The target is a lipocalin family protein from Nonlabens sp.

Target sequence: MKKFIILFLAITATVFTTSCSDDDEVAPASIQGNWKLTAESEGGVALSLDDCELEQTVSFAAATGSLVILDDDTPPCTYEPLAFTYTLSGTNIEFNVTGIFSFTAQGVIEELTATSLRFRIISDSTDGPIEPGDIIVQTYARQ

Starting minibinder: RLSERDVEEIRRFFLRNVRRRGFFRAILRVIVRYGKSYGFDDDFRDFLRNLFSHYRRRRRLRRLRAAQ

Here is the predicted structure of the unmutated complex.
């Protein structure tokens, strides 16, 4: 009697090494979308932006983008698009202005969340590495 | 195609924007304001490259003198 002892299971099931998925990992926030300027500094000093400057936007698609930059600051302000391509590798971003003028800039993303983007421009095609007093940091909010 | 009057106008516009909005934004504003009018003119592109490089070096020198 008592053949019910049972199988003390050695259950070695190896079954749970599933990381099946990538569904369980939180992906980094995407830079893609539309962003509105909220702050800018030059050489570590915050710039005083007026209402016209604060309407500047940048948009990113997969490899292209558009900076809608202030053209005329007499109200009502006018803006013009500046098309670019970009590459992103880790926190390193490179912008290439397209079309009418060849200009490249290299930046470092300091913050990228679902709602905030901040990057620093550290070099460009006019003079290579940017001196500390000329370094620009821009901060944007997602629209 | 790029006349001396055009060069002087672009230089003045650039320098006003450097004083008011910083160097990087001034570069972008020049590209946006004048790029459509002058297109892919090689003289225009060479002018802009030299303009931006020249004034960036002058800003560096001014900072070095102020630090003495």
């Amino acid at each position: 009697m008592k053949k019910f002892i049972i199988l003390f299971l050695a259950i070695t099931a190896t079954v749970f090494t599933t990381s099946c998925s990538d569904d369980d990992e939180v992906a980094p926030a995407s830079i893609q979308g539309n962003w509105k300027l909220t702050a800018e500094s030059e050489g570590g000093v915050a710039l005083s932006l007026d209402d016209c400057e604060l309407e500047q936007t940048v948009s990113f698609a997969a490899a292209t983008g558009s900076l809608v930059i202030l053209d005329d600051d007499t109200p009502p302000c006018t803006y013009e698009p500046l098309a670019f391509t970009y590459t992103l590798s880790g926190t390193n971003i490179e912008f290439n202005v397209t079309g009418i003028f060849s200009f490249t800039a290299q930046g470092v993303i300091e913050e990228l969340t679902a709602t905030s983007l901040r990057f620093r421009i550290i070099s460009d095609s006019t003079d290579g590495p940017i001196e500390p007093g000329d370094i620009i940091v821009q901060t944007y909010a997602r629209q | 195609r790029l006349s001396e009057r055009d060069v002087e106008e672009i230089r003045r516009f650039f320098l006003r924007n450097v004083r008011r909005r910083g160097f990087f934004r001034a570069i972008l504003r020049v590209i946006v304001r004048y790029g459509k009018s002058y297109g892919f003119d090689d003289d225009f592109r060479d002018f802009l490259r030299n303009l931006f490089s020249h004034y960036r070096r002058r800003r560096r020198l001014r900072r070095l003198r102020a630090a003495q």

All structures and binding effects described here are computed predictions, not measurements.

## Step 1: R21Q and R33Y

With R21Q and R33Y, the design is expected to be a weaker binder than its parent, the best design so far, which here is the starting sequence. The binder's Arg21 forms salt bridges with target Glu53 and Asp73, and its Arg33 engages the side chain and backbone of target Asp71. The neutral replacements only graze the target. Lost charge pairing may explain the result, though neither substitution is isolated.

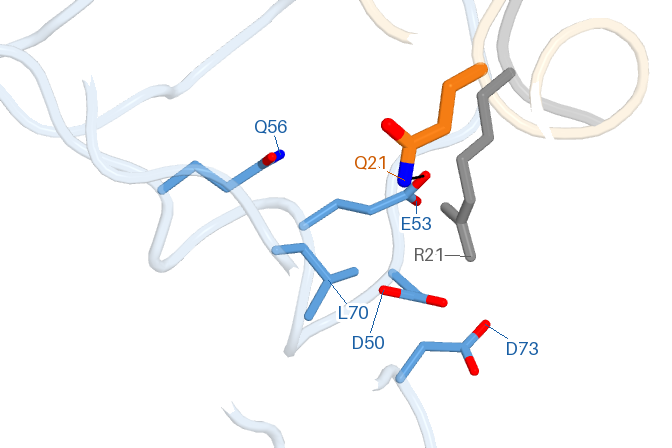
R21Q, with the old side chain in gray, the new one in orange, and target Asp50, Glu53, Gln56, Leu70 and Asp73 in blue. Here and below, any dashes link polar atoms that lie close in one sampled model; a bond that most other predictions lack is treated as absent in the text.

## Step 2: S53D and R63E

S53D and R63E, both in binder helix 3, are predicted to be severely damaging together. In the parent, Ser53 brushes target Thr126, while Arg63 rests against target Gly133 and pairs with Asp134. The variant cannot be placed reliably, so its contacts are unknown, but added carboxylates would plausibly be repelled by this acidic stretch.

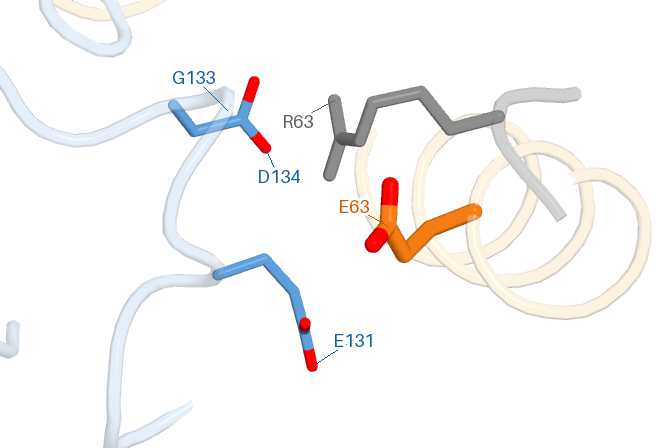
R63E, overlaid on the parent's pose, beside target Glu131, Gly133 and Asp134.

## Step 3: R21H and R56H

The combination of R21H and R56H is disfavored by the calculation. His21 hydrogen-bonds to target Glu53 in place of the arginine's salt bridges. His56 hydrogen-bonds to target Asp127 but gives up the salt bridge to Asp124 and the hydrogen bond to Thr126. The backbone hydrogen bond from binder Phe23 to target Glu42 also disappears. Histidine, shorter and mostly uncharged, seems a poor stand-in at one or both sites.

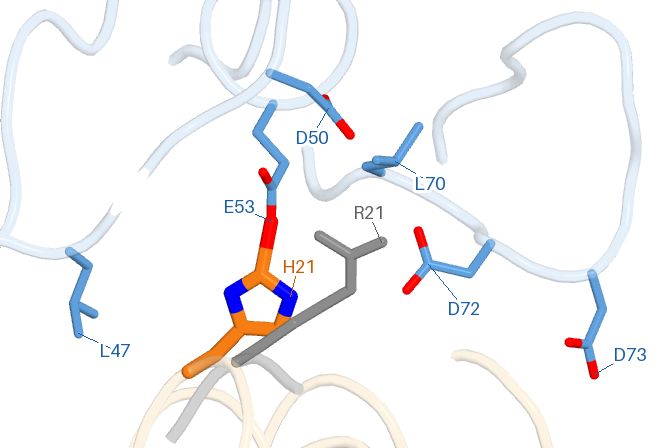
R21H among target Leu47, Asp50, Glu53, Leu70, Asp72 and Asp73.

## Step 4: R20E and K36R

R20E with K36R is predicted to be tolerated, without a gain, so the parent stays. In binder helix 1, Glu20 puts a like charge near target Asp73, formerly a salt-bridge partner. In helix 2, Arg36 lies against target Ile100, whereas Lys36 pairs with target Glu80. Either these bridges matter little or the new packing offsets their loss.

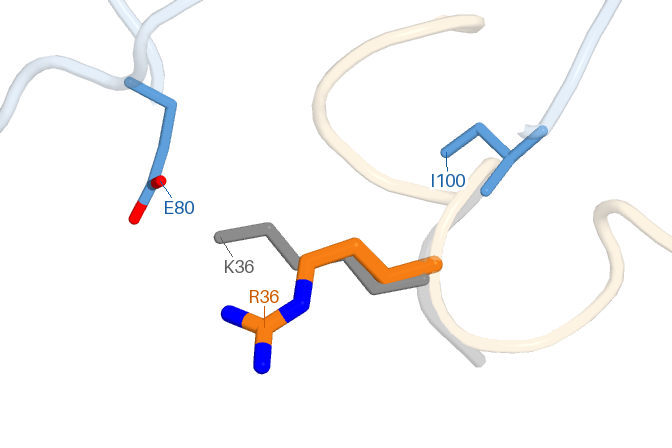
K36R with target Glu80 and Ile100.

## Step 5: R20K and F24T

Predicted binding is about the same after R20K and F24T, and neither is kept. Lys20 preserves the salt bridge to target Asp73. Binder Phe24, in helix 2, sits against the target's hydrophobic Phe103, Ala105, Ile121 and Ile136, and the small threonine surrenders nearly all of that packing. A new salt bridge from binder Arg25 to target Glu53 may compensate, but the contacts do not fully explain the tolerance.

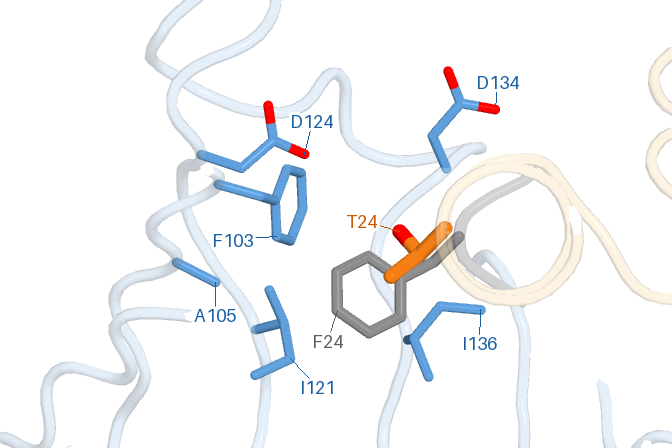
F24T with target Phe103, Ala105, Ile121, Asp124, Asp134 and Ile136.

## Step 6: F24Y and R59Y

Together, F24Y and R59Y are predicted to destabilize the complex greatly. No dependable binding arrangement emerges. Tyr24 would bring a hydroxyl into the target's hydrophobic patch, and Tyr59, in helix 3, cannot reproduce the arginine's salt bridges to target Glu42 and Asp134. Either change could be responsible.

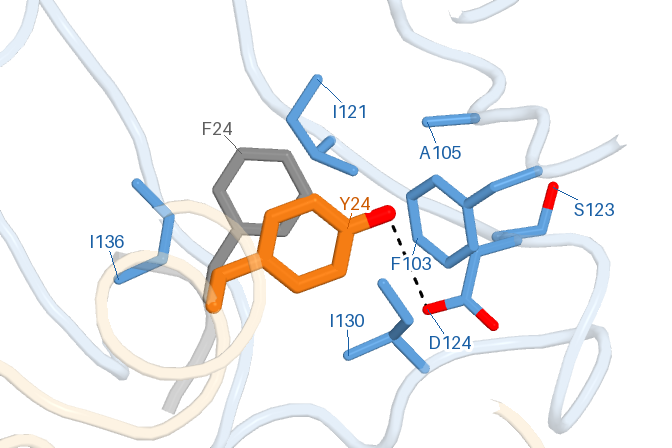
F24Y with target Phe103, Ala105, Ile121, Ser123, Asp124, Ile130 and Ile136.

## Step 7: G35W

The G35W variant is expected to be a weaker binder. Gly35, in helix 2, hardly reaches target Ile100. Tryptophan does pack against it, but binder Arg33 loses its hydrogen bond to the backbone of target Asp71. The bulky ring may shift the helix enough to cost more than the added contact returns.

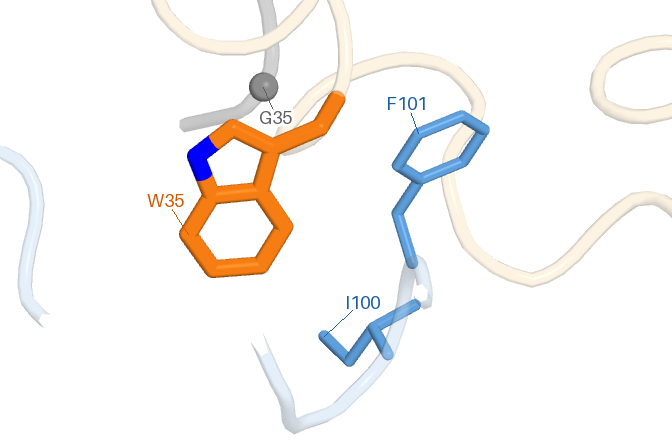
G35W beside target Ile100 and Phe101.

## Step 8: F24W and R56Y

F24W plus R56Y is strongly disfavored by the calculation. The variant's position on the target is uncertain. Tryptophan may be too large for the patch around target Phe103 and Ile121, and Tyr56 lacks the charge to pair with target Asp124. Position 24 may accept shrinking more readily than growth, although each larger ring comes with the loss of a helix 3 arginine.

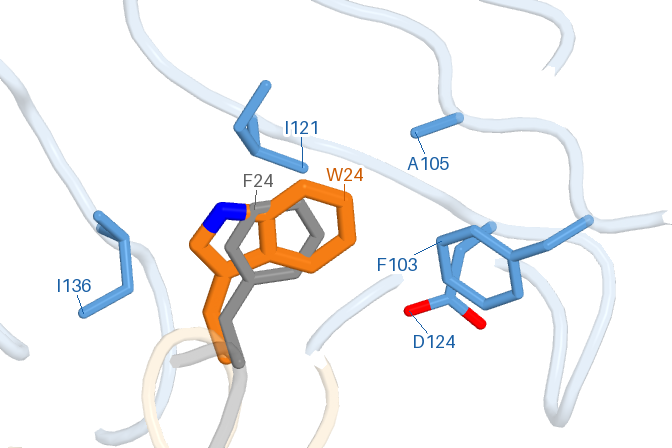
F24W with target Phe103, Ala105, Ile121, Asp124 and Ile136.

## Step 9: V30T and S53R

V30T and S53R are predicted to be advantageous, and the variant becomes the parent. Position 30, in helix 2, has no persistent target contact with either side chain. Arg53 reaches much farther than serine, hydrogen-bonding to the backbone of target Thr126 and forming a salt bridge and packing with Asp127. Binder Arg57 now pairs with that aspartate too, while binder Arg56 stops packing against it. The contacts suggest that S53R drives the gain by bringing positive charge to an acidic loop, but it is not tested alone.

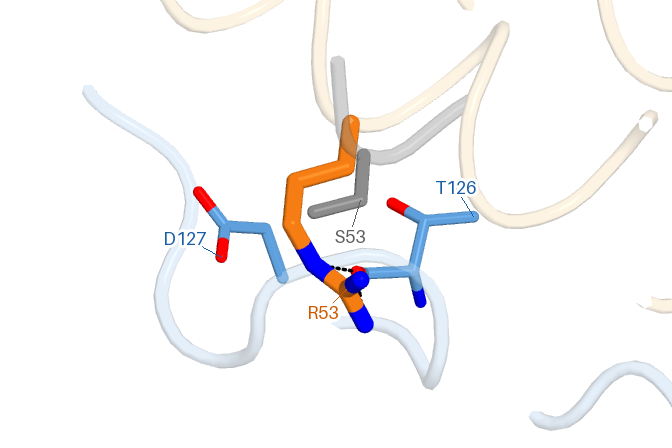
S53R beside target Thr126 and Asp127.

## Step 10: R45Q

On its own, R45Q is predicted to stabilize the complex and is carried forward. Gln45, in helix 3, keeps the arginine's packing against target Phe101 and adds a hydrogen bond to the backbone of Ser102. Binder Ile31 also gains contact with target Ile100. This target loop is uncharged, so a neutral amide that can bond to its main chain probably suits it better.

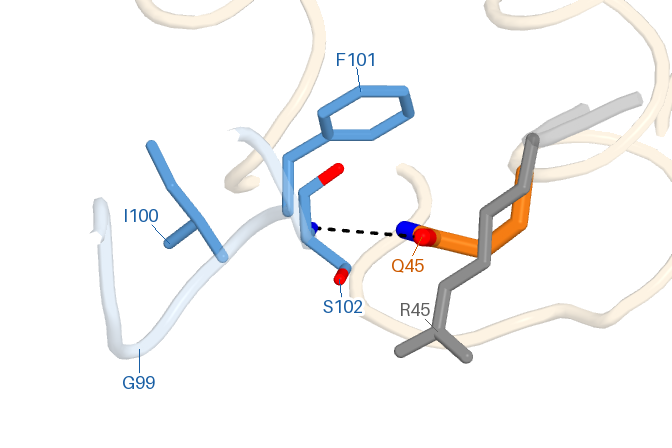
R45Q with target Gly99, Ile100, Phe101 and Ser102.

## Step 11: R56M and R57P

A design carrying R56M and R57P is expected to be a far weaker binder. Met56 touches target Asp127 but loses the salt bridge to Asp124 and the packing with Ile130. Pro57 gives up the bridge to target Asp127. Binder Phe23 and Gln45 lose hydrogen bonds as well, and Arg53 loses packing. Proline disrupts helices, so a distorted helix 3 may compound the loss of charge.

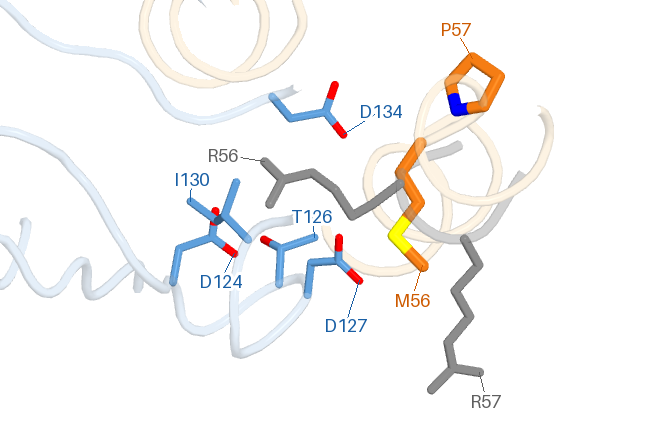
R56M and R57P with target Asp124, Thr126, Asp127, Ile130 and Asp134.

## Step 12: R20P and R63I

R20P combined with R63I is predicted to be highly damaging. The modelled placement is too uncertain to interpret. In the parent, Arg20 pairs with target Asp73, while Arg63 bonds to the backbone of target Gly133 and pairs with Asp134. Since position 20 tolerates glutamate and lysine, the likelier causes are proline disturbing helix 1, the loss of Arg63, or both.

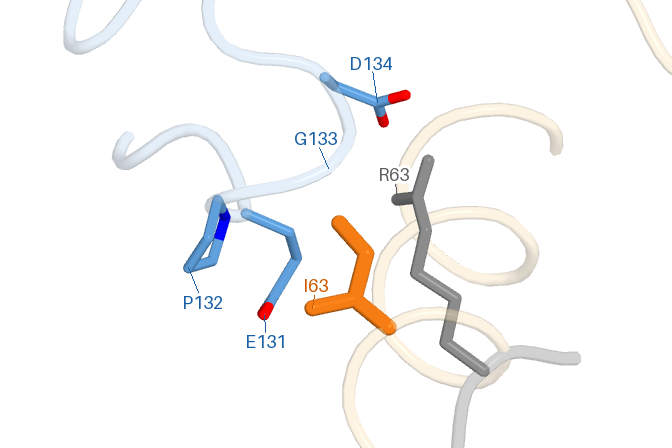
R63I, overlaid on the parent's pose, with target Glu131, Pro132, Gly133 and Asp134.

## Step 13: R21D

The charge reversal R21D is predicted to be tolerated, leaving the parent in place. Binder Arg21's salt bridges to target Asp50, Glu53 and Asp73 give way to a like-charge approach to Glu53. Binder Arg20 picks up target Asp50, perhaps covering for its neighbor. Although the parent has since changed, this suggests that the losses in steps 1 and 3 may owe more to R33Y and R56H.

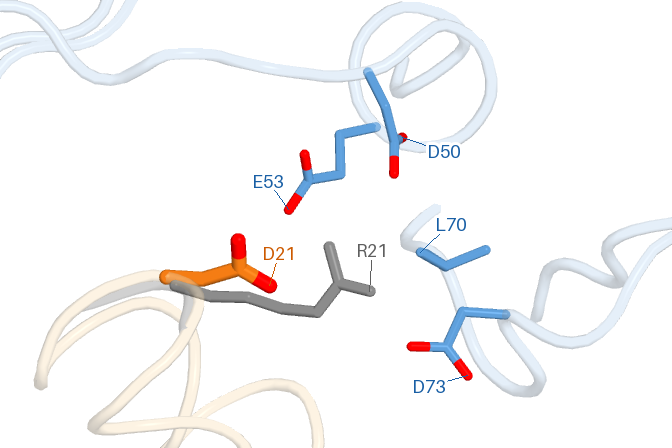
R21D near target Asp50, Glu53, Leu70 and Asp73.

## Step 14: G35A

G35A is neither favored nor disfavored by the calculation and is not kept. The methyl group meets target Ile100, binder Val32 gains contact with target Asp71, and binder Gln45 bonds to the backbone of target Ile100. Alanine seems easier to accommodate than tryptophan, but the contacts do not explain why these additions bring no gain.

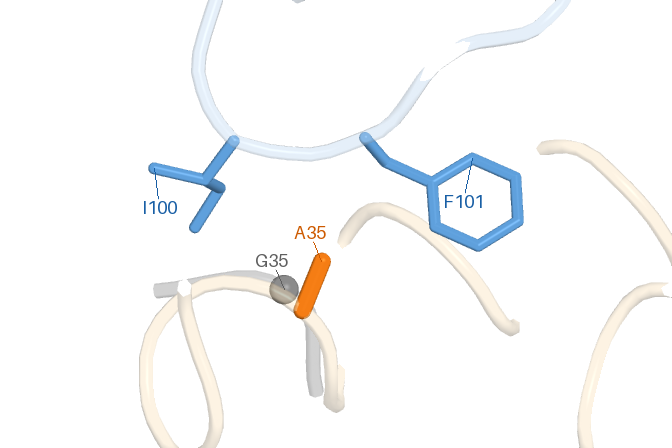
G35A beside target Ile100 and Phe101.

## Step 15: L28Q and L48R

L28Q and L48R are predicted to destabilize the complex sharply. In the parent, Leu28 in helix 2 nestles against target Ile69 and Phe103, and Leu48 in helix 3 against target Phe101. The variant finds no well-defined placement. Burying polar or charged groups against these nonpolar side chains is probably costly, and the binder's own fold may also suffer.

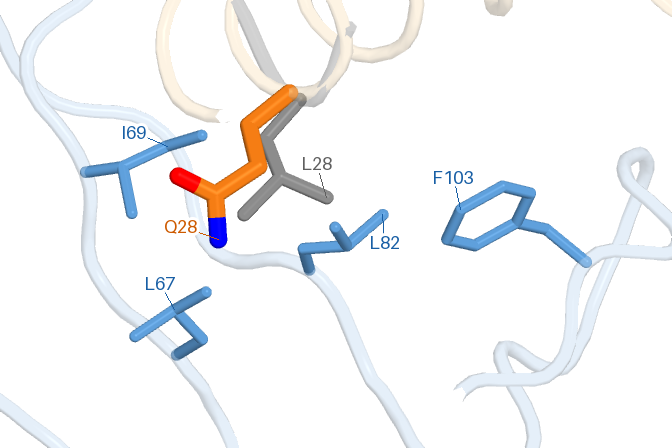
L28Q among target Leu67, Ile69, Leu82 and Phe103.

## Step 16: R25I and I27M

With R25I and I27M, the design is expected to be a stronger binder, and both helix 2 substitutions are kept. Met27 retains the packing against target Phe103. Ile25 only skims the target, giving up a salt bridge to Glu40 and a hydrogen bond to Gln56. Binder Arg21 leaves its former salt bridges to take over target Glu40, while binder Arg20 pairs with target Asp50 and Glu53. This rearrangement may underlie the gain, but neither substitution can be credited separately.

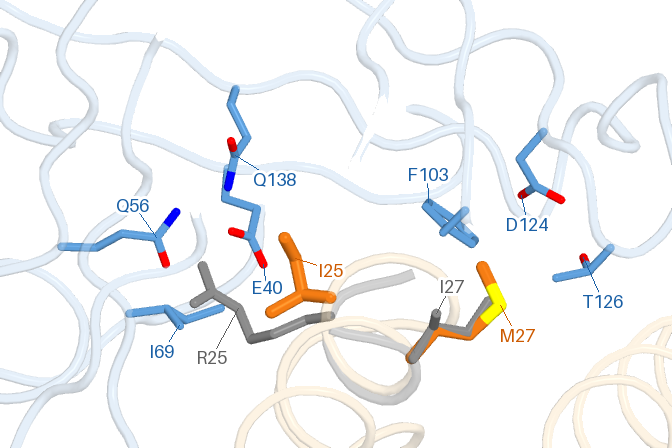
R25I and I27M with target Glu40, Gln56, Ile69, Phe103, Asp124, Thr126 and Gln138.

## What the predictions favor

The best design combines R25I, I27M, V30T, R45Q and S53R. It is expected to be a far stronger binder than the starting sequence, and its interface is modelled with confidence.

Final sequence: RLSERDVEEIRRFFLRNVRRRGFFIAMLRTIVRYGKSYGFDDDFQDFLRNLFRHYRRRRRLRRLRAAQ

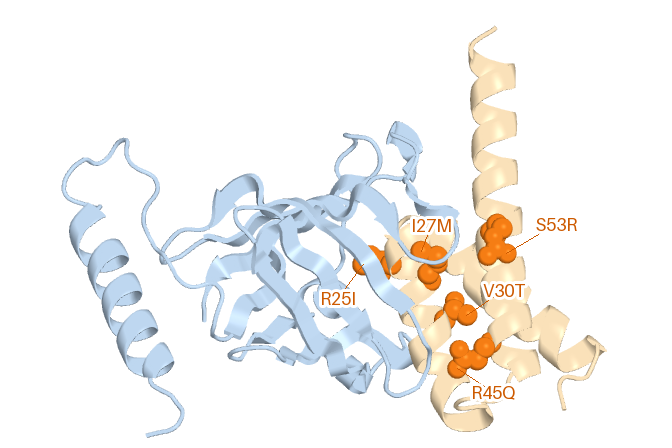
The whole final complex, with the target in pale blue, the binder in pale orange and the side chains that differ from the start as orange spheres.

The predictions favor a hydrophobic center. Binder Phe24, Met27, Leu28 and Ile31 gather around target Phe103, binder Val32 meets target Ile69 and Leu82, and binder Leu48 covers target Phe101. Beside them, glutamine is preferred to arginine at position 45, where it bonds to the backbone of target Ser102.

Around this center, the predictions favor positive charge. Binder arginines 53, 56, 57, 59, 60 and 63 face target Glu42, Asp124, Asp127, Glu131 and Asp134, and binder Arg33 pairs with target Asp71. Positions 20 and 21 are more forgiving of charge changes, and position 25 need not be charged.

The changes to avoid, judged mostly from paired substitutions, are acidic or neutral replacements along the helix 3 arginine face, polar residues at 28 and 48, prolines within helices and larger rings at 24. Position 35 is best kept small.